# Reshaping an antibody against a DUF559 protein

The starting design is an antibody Fv that sits against a helix and neighbouring loops of a DUF559 domain-containing protein from Pasteurellaceae.

Target: MRNQNKQLAQYATELRRNMTDAEYALWYHLRNKNFCGIRFNRQVIIGRYIVDFCCRRLKLIIELDGIQHIEQARYDLERTKYLNNKGYKVIRFWNDEVLTKIDNVLEEIYIEIEQLSPLSLRQLPP

Starting design: VH: QVQLVQSGAEVKKPGASVKVSCKASGYTFTAYYIHWVRQAPGQGLEWMGYIWPKIGLTKYNEKFKGKATMTSDTSASTAYMELSSLRSDDTAVYYCARRLRGKSIFPYWGQGTTVTVSS VL: DIVMTQSPSTLSASVGDRVTITCKASQSIGNDVAWYQQKPGKAPKLLISDEFKLASGVPSRFSGSGSGTEFTLTISSLQPDDFATYFCQQYYNSSATFGQGTKLEIK

Modelled complex:
């Protein structure tokens, strides 16, 4: 049990050191509160999973998927169900979408932020 | 009703600059990308770039980097495009267009602004 | 960069004719093509986009088809209002590239 938590933390650290091109392209826009003043973190541990990008305040998770991801469709469905049960909304983009259509990706993330930001949050500093 | 109303025609000399405006109404200005498209006399449509007013994000067609500067004023719901160091081959009609969400498809266009550069 | 090449450059036709305009992309773009009509002195008007759907108010005599690298705009029975210049445009990537245009003239 406790060895799985240490192993997961080590994996998350390795993933933070070794960004894919798509992860770097998106992170460039999300880092340092650059996107709408929202804090995102990379390779965040949530329960038994490591997620690509997360805003804990809004409970928004962003996942980037490669083509090999199709072969793991059931795993991804179970992963998403688990994260949804933890109160997180999960949105997914193909790596190719990020690399070729970053404008669309950022627009969709913005829409999700707006939908997850009730009026009470609009009065708080970002 | 979505409307994009552009500034009037301009006649400029070589070496001058011009700033074309595009005033938007009928929608949430900051939520949508504004694109700029030029059309030289007798020529086709040429994509110049975009701005996303929400965060000031821009992208330029490589041909127009250093020539065009795209900005916006969210309090005025207005996008701008400035052309610098004008030459005679910058003579064209310049359009602003608003895209759909998630797709660079343009259902809404400004009426166009004619910029004429002559000695 | 994705280059969109239209053919023909000019097309002469009569009222009632069936006309077809072709657009070729320099790489596969799936179905990510839009079509515009432009009349002299006017802004382009969206005709077809989003999986070959007609834009609001566009008559059903207009249709689009194709996939990958080749796309067609068809006008099944040409009307006087249809004499204009037509442009294809890709939206596969962020650069919104247009074809060079096809001028449809009255014969």
């Amino acid at each position: 049990m406790r060895n799985q938590n240490k192993q997961l933390a080590q994996y998350a650290t390795e993933l933070r050191r070794n960004m894919t091109d798509a992860e770097y392209a998106l992170w460039y826009h999300l880092r340092n509160k650059n996107f709408c003043g929202i804090r995102f973190n990379r390779q965040v541990i949530i329960g038994r999973y490591i997620v690509d990008f997360c805003c804990r305040r809004l409970k928004l998770i962003i996942e980037l998927d490669g083509i090999q991801h199709i072969e793991q469709a059931r795993y991804d469905l179970e992963r998403t169900k688990y994260l949804n049960n933890k109160g997180y909304k999960v949105i997914r983009f193909w790596n190719d979408e990020v690399l070729t259509k970053i404008d669309n990706v950022l627009e969709e993330i913005y829409i999700e932020i707006e939908q997850l930001s009730p009026l009470s949050l609009r009065q708080l500093p970002p | 009703q979505v409307q994009l109303v552009q500034s009037g025609a301009e006649v400029k000399k070589p070496g001058a600059s011009v700033k074309v405006s595009c005033k938007a109404s009928g929608y949430t200005f900051t939520a949508y990308y504004i694109h700029w498209v030029r059309q030289a006399p007798g020529q086709g449509l040429e994509w110049m770039g975009y701005i996303w007013p929400k965060i000031g994000l821009t992208k330029y067609n490589e041909k127009f980097k250093g020539k065009a500067t795209m900005t916006s004023d969210t309090s005025a719901s207005t996008a701008y495009m400035e052309l610098s160091s004008l030459r005679s081959d910058d003579t064209a009609v310049y359009y602003c267009a608003r895209r759909l969400r998630g797709k660079s498809i343009f259902p809404y266009w400004g009426q166009g602004t004619t910029v004429t550069v002559s000695s | 960069d994705i280059v969109m090449t239209q053919s023909p450059s000019t097309l002469s036709a009569s009222v009632g004719d069936r006309v077809t305009i072709t657009c070729k992309a320099s790489q596969s773009i799936g179905n990510d093509v839009a079509w515009y009509q432009q009349k002299p002195g006017k802004a382009p008007k969206l005709l077809i986009s989003d999986e070959f759907k007609l834009a609001s108010g566009v008559p059903s005599r207009f249709s689009g088809s194709g996939s990958g690298t080749e796309f067609t705009l068809t006008i099944s029975s040409l009307q006087p209002d249809d004499f204009a210049t037509y442009f294809c445009q890709q939206y596969y990537n962020s650069s919104a590239t247009f074809g060079q245009g096809t001028k449809l003239e009255i014969k």

VH Arg99 and VH Arg101 meet the target's acidic patch at Asp103 and Glu107, while VH Trp52 rests against Phe35, Leu106, Glu107 and Tyr110. VL Asp32 pairs with target Lys101, and VL Ser94 hydrogen-bonds to Thr100 and Asp103.

Antibody residues are marked VH or VL and numbered sequentially along each chain; unmarked residues belong to the target. All structures and outcomes here are model predictions, and experiments could disagree.

## VH R99K and VL S94T

Does this pair make a stronger binder, a weaker one, or neither? A weaker one, by prediction. VH Lys99 keeps the Glu107 salt bridge but loses arginine's links to Asp103 and Asn104. VL Thr94 retains the backbone-to-backbone bond with Thr100 but drops serine's other hydrogen bonds. A new bond from VL Tyr92 to Asp96 apparently cannot compensate.

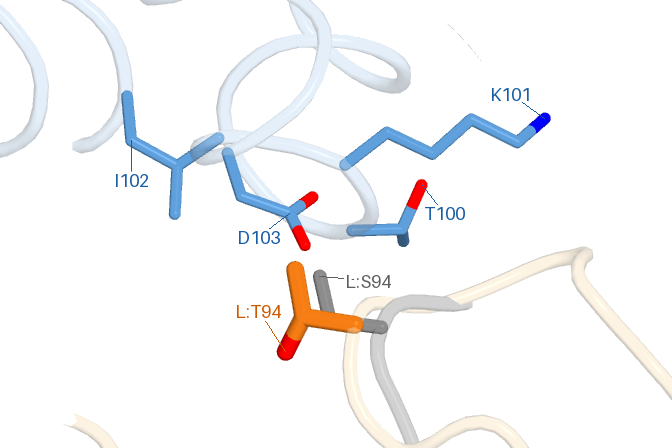
VL S94T beside Thr100, Lys101, Ile102 and Asp103, with the old side chain gray, the new one orange and target residues blue. Dashes in these pictures mark polar contacts in a single prediction; the discussion ignores those that don't recur across predictions.

## VH Y50S and VH R99L

Is the binder improved by these substitutions? It appears not: predicted binding worsens sharply. VH Tyr50 lay against Asp103, and VH Arg99 bridged both acids, which uncharged leucine cannot do. The mutant has no reliable pose, so any explanation is an inference from the old contacts.

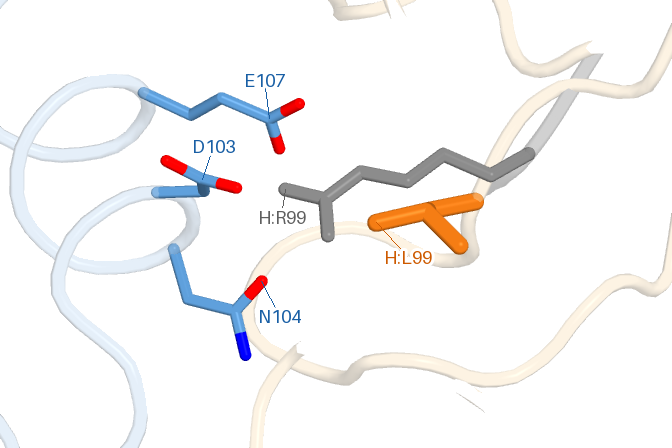
VH R99L with Asp103, Asn104 and Glu107.

## VH G102N and VL D32W

Do these changes compromise binding? Yes, severely, the model predicts. VH Gly102 bonded to Asn104 and Glu107 through its backbone, and VL Asp32 paired with Lys101. Replacing that acid with bulky tryptophan may be costly, but the mutant's placement is too uncertain to tell.

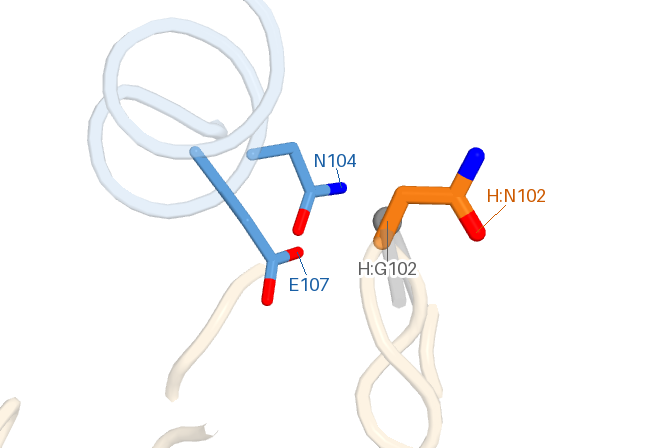
VH G102N laid onto the earlier pose, near Asn104 and Glu107.

## VH A31S, K54E, R101E and G102D

Does this mutant hold the target as well as before? No, it is expected to hold far less well. VH Ala31 only grazed the target, but VH Lys54 touched Cys36 and Tyr110, and VH Arg101 paired with Glu107. No dependable pose emerges; trading two positive residues away while adding three acids plausibly repels this acidic surface.

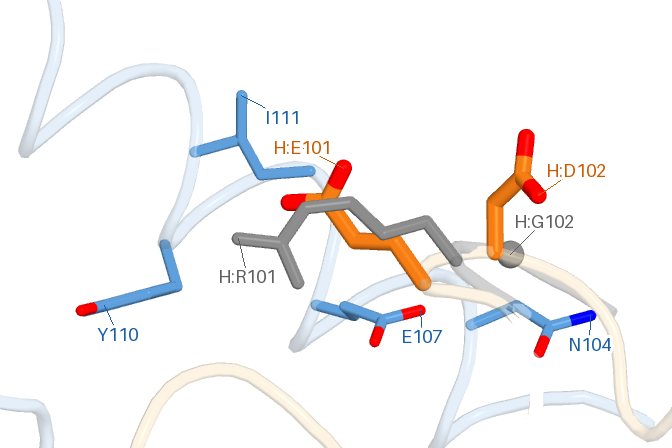
VH R101E and G102D on the earlier pose, with Asn104, Glu107, Tyr110 and Ile111.

## VH R99K and VH R101Y

Stronger, weaker or unchanged with this pair? Much weaker, in the prediction. Both arginines formed salt bridges to Glu107, and VH Arg101 also leaned on Ile111. Lysine preserves one charge, but tyrosine's neutral ring may substitute poorly for the other long, flexible side chain. The new contacts remain unresolved.

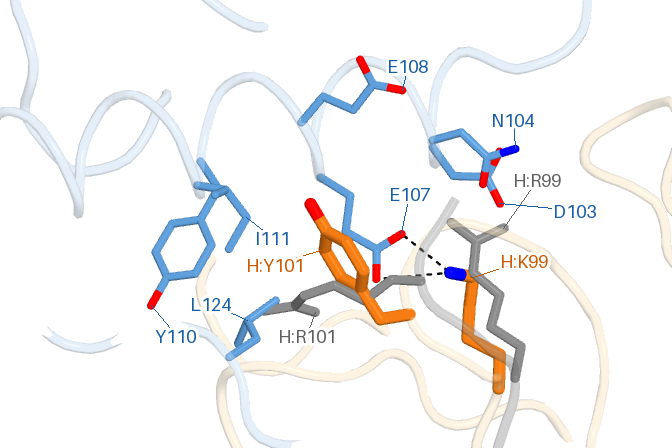
VH R99K and R101Y amid target residues including Asp103, Glu107 and Ile111.

## VH L57E and VH R101G

Does this combination improve the binder? Apparently not; computed binding falls steeply, leaving no trustworthy pose. Glycine removes the side chain that reached Glu107 and Ile111, while glutamate puts a charge where VH Leu57 brushed His29 and Leu106. Either could contribute.

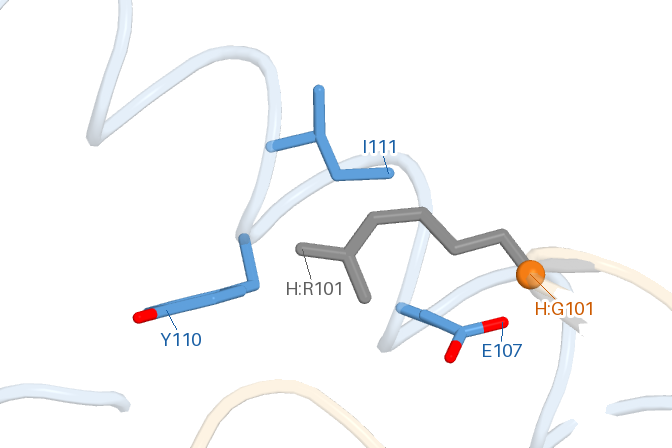
VH R101G on the earlier pose, beside Glu107, Tyr110 and Ile111.

## VH I55N and VL D32I

Is binding compromised by these two? Yes, the predicted loss is large. Polar asparagine replaces a hydrophobic partner of Phe35, and isoleucine replaces the acid facing Lys101. Both look like chemical mismatches, though the model cannot place the mutant firmly.

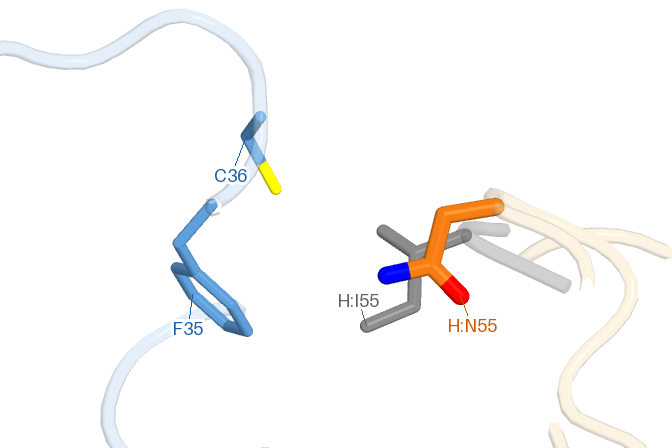
VH I55N on the earlier pose, next to Phe35 and Cys36.

## VH W52T and VH K54V

Does the antibody keep its grip with this pair? No, its modelled grip is far weaker and its position uncertain. Threonine is probably too small to cover tryptophan's patch between Phe35 and Tyr110. Valine also shortens the side chain that met Cys36 and Tyr110, with no separable effect.

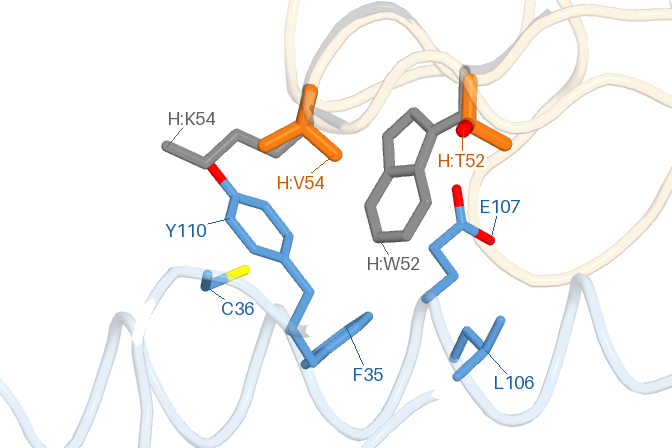
VH W52T and K54V on the earlier pose, with Phe35, Cys36, Leu106, Glu107 and Tyr110.

## VH W52Y and VL Y92E

Where does this mutant belong: stronger, weaker or unchanged? Far weaker, by prediction. Tyrosine stays aromatic but brings a hydroxyl to tryptophan's largely hydrophobic patch. VL Tyr92 only skimmed Lys101, and its replacement adds negative charge. Without a credible pose, the cause stays open.

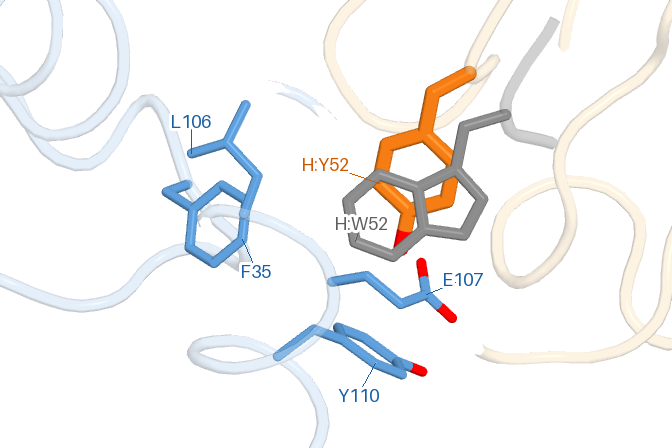
VH W52Y with Phe35, Leu106, Glu107 and Tyr110.

## VH T28R, T30I, W52F and K54V

Is the binder improved by these four substitutions? It appears so: predicted binding strengthens, and all four carry forward in the best design so far.

Neither threonine made steady contact. Now VH Arg28 forms a salt bridge with Glu114, and VH Ile30 meets Leu124. VH Phe52 keeps Glu107 and Tyr110 while giving up Phe35 and Leu106, and VH Val54 keeps Tyr110 but not Cys36. The wider footprint may outweigh those losses, though no substitution can be credited alone.

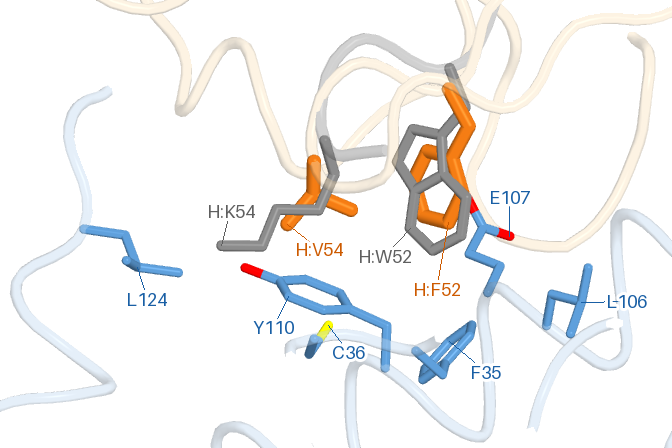
VH W52F and K54V with Phe35, Cys36, Leu106, Glu107, Tyr110 and Leu124.

## VH Y33T and VL S94R

Does this pair compromise binding? Yes, it is predicted to bind worse than the best design so far. VH Thr33 exchanges tyrosine's Asp103 contacts for hydrogen bonds to Glu107, while VH Arg101 loses hold of that acid. VL Arg94 lies against Thr100 and Ile102 without serine's bond to Asp103. Loosening both chains around Asp103 may explain the decline.

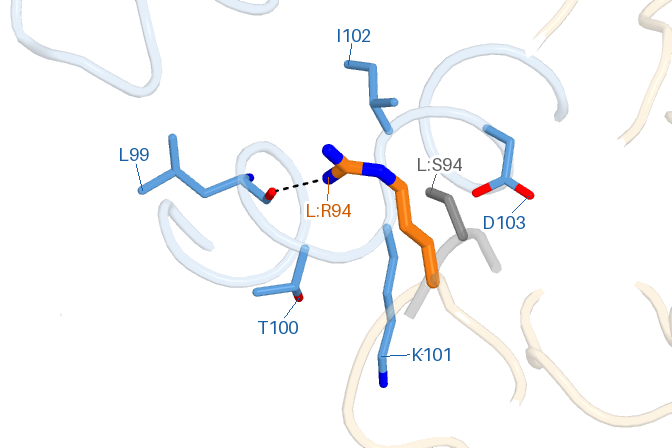
VL S94R along the target stretch from Leu99 to Asp103.

## VH G102D and VL N93S

Does this mutant hold on as well as before? Yes, about as well in the model, though it is not kept. VH Asp102 sits near the like charges of Glu107 and Glu108 but preserves the backbone bonds to Asn104 and Glu107, perhaps explaining the tolerance. VL Ser93 retains little of asparagine's contact with Thr100.

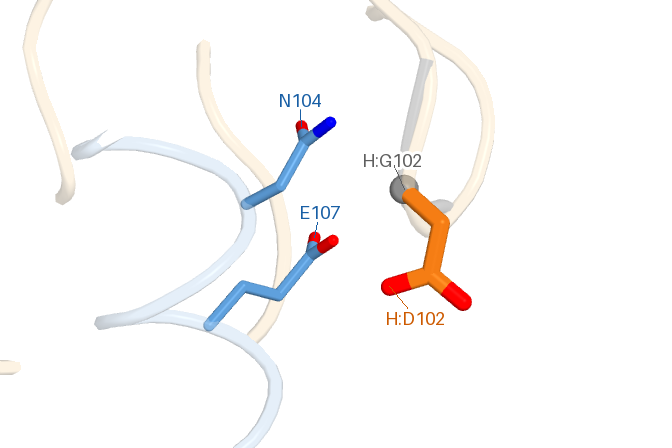
VH G102D beside Asn104 and Glu107.

## VH R99K and VL V33L

What is the binding outcome of this pair? A predicted improvement, and both join the best design so far. VH Lys99 gives up the Asp103 salt bridge but keeps the one to Glu107 and, unlike in the first mutant, the Asn104 hydrogen bond. VL position 33 makes no steady target contact before or after. These contacts do not explain the gain.

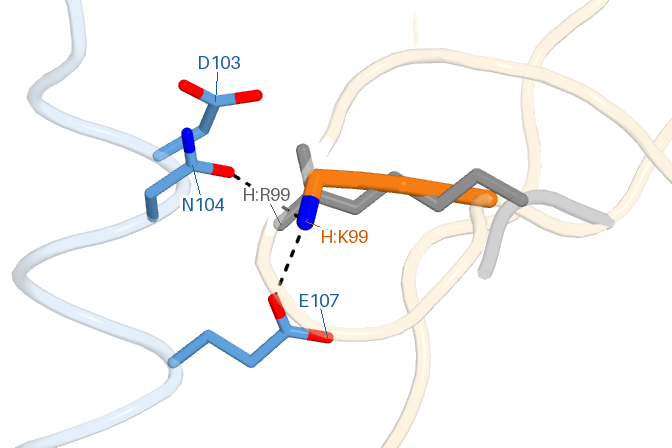
VH R99K with Asp103, Asn104 and Glu107.

## VH F29M and VH F52Q

Do these substitutions make a better binder? It appears not; predicted binding drops heavily, with no settled pose. VH Phe29 only brushed Pro126, whereas VH Phe52 pressed against Glu107 and Tyr110. Losing that ring is a plausible cause, although methionine could also disturb its own loop.

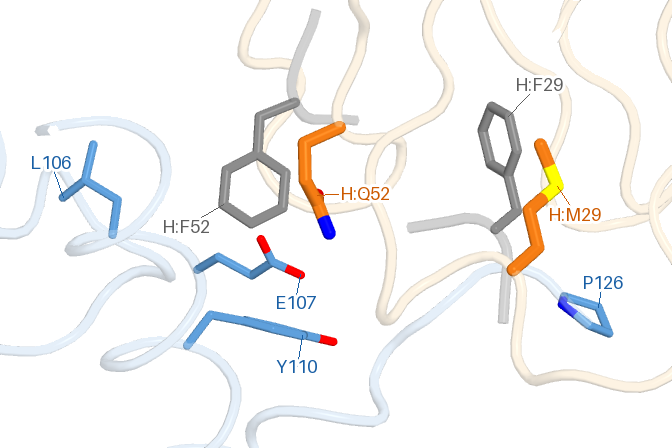
VH F29M and F52Q with Leu106, Glu107, Tyr110 and Pro126.

## VH Y33F and VH I55L

Do these changes compromise binding? No, they are predicted to strengthen it, and both are kept. VH Phe33 still lies against Asp103 and Glu107 without tyrosine's hydrogen bond, and VH Leu55 maintains the Phe35 contact.

Elsewhere, VH Lys99 settles against both acids and VL Ser94 gains a bond to the Asp103 backbone, while VH Tyr50 leaves Asp103 and VH Phe52 leaves Tyr110. The benefit may come from this repacking.

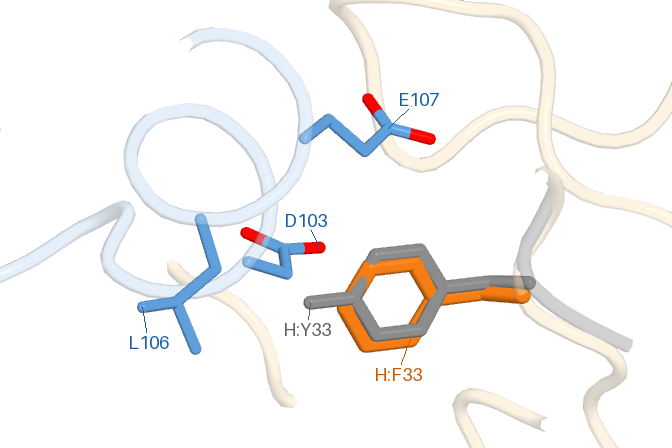
VH Y33F with Asp103, Leu106 and Glu107.

## VL F52N and VL N93S

Is the hold as good with this pair? Yes, about the same by prediction, so the best design so far stands. VL position 52 has no steady target contact either way. VL Ser93 eases away from Thr100, while VH Phe52 regains Tyr110.

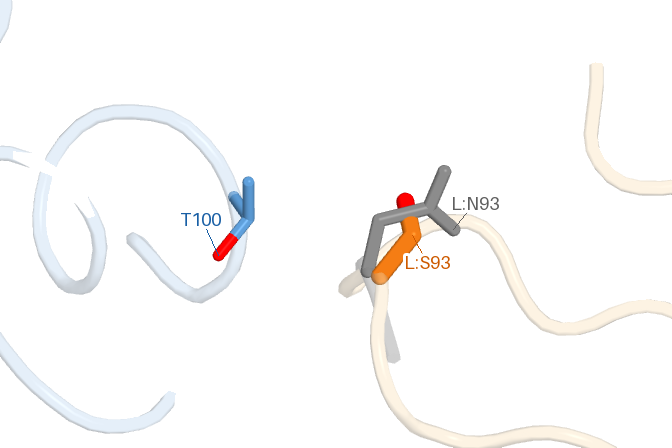
VL N93S beside Thr100.

## VH R28L and VH K103R

What do these substitutions do to binding? No meaningful shift is predicted, and neither is kept. VH Leu28 loses arginine's bonds to Tyr110 and Glu114, while VH position 103 only grazes Asn104 either way. VH Arg101's salt bridge and VL Ser94's bonds to the Ile102 and Asp103 backbone also disappear, suggesting some slack in this polar network.

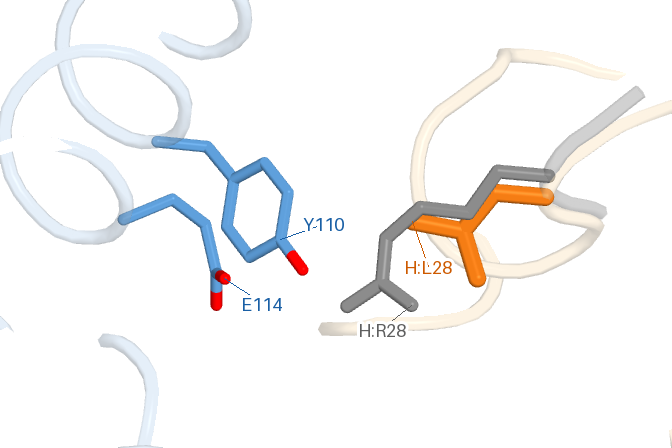
VH R28L with Tyr110 and Glu114.

## What this target wants

The best design overall carries VH T28R, T30I, Y33F, W52F, K54V, I55L and R99K, plus VL V33L. It is predicted to bind far better than the start, with a confidently modelled interface.

Final design: VH: QVQLVQSGAEVKKPGASVKVSCKASGYRFIAYFIHWVRQAPGQGLEWMGYIFPVLGLTKYNEKFKGKATMTSDTSASTAYMELSSLRSDDTAVYYCARKLRGKSIFPYWGQGTTVTVSS VL: DIVMTQSPSTLSASVGDRVTITCKASQSIGNDLAWYQQKPGKAPKLLISDEFKLASGVPSRFSGSGSGTEFTLTISSLQPDDFATYFCQQYYNSSATFGQGTKLEIK

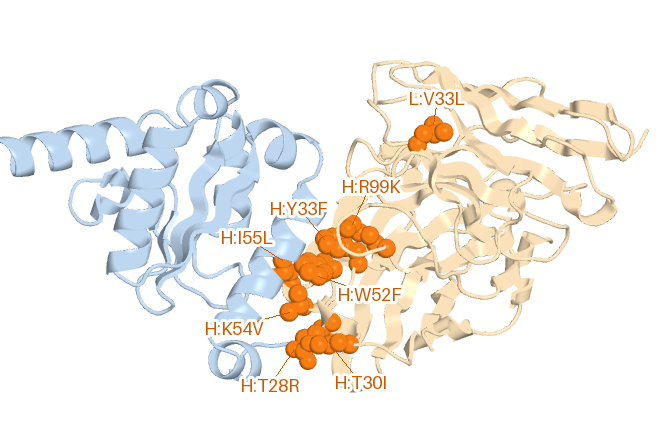
The final complex, with the target pale blue, the binder pale orange and side chains that differ from the start as orange spheres.

The predictions favor long, positive side chains facing the acidic helix around Asp103 and Glu107: lysine or arginine at VH 99, and arginine at VH 101. VH 102 contributes through its backbone. Beside these, they favor nonpolar packing, with phenylalanine at VH 33 and VH 52, valine at VH 54 against Tyr110, and leucine or isoleucine at VH 55 against Phe35.

On the light chain, they favor aspartate at VL 32 opposite Lys101, and a small hydrogen-bonding serine at VL 94 beside Thr100 and Asp103. VH 28, VL 52 and VL 93 appear more forgiving.

Because every mutant combines substitutions, these preferences are inferences. Within that limit, the predictions argue against replacing VH Arg101, VL Asp32 or VL Ser94, removing the charge at VH 99, putting polar groups such as hydroxyls or amides at VH 52 or VH 55, and crowding several acids against an already acidic helix.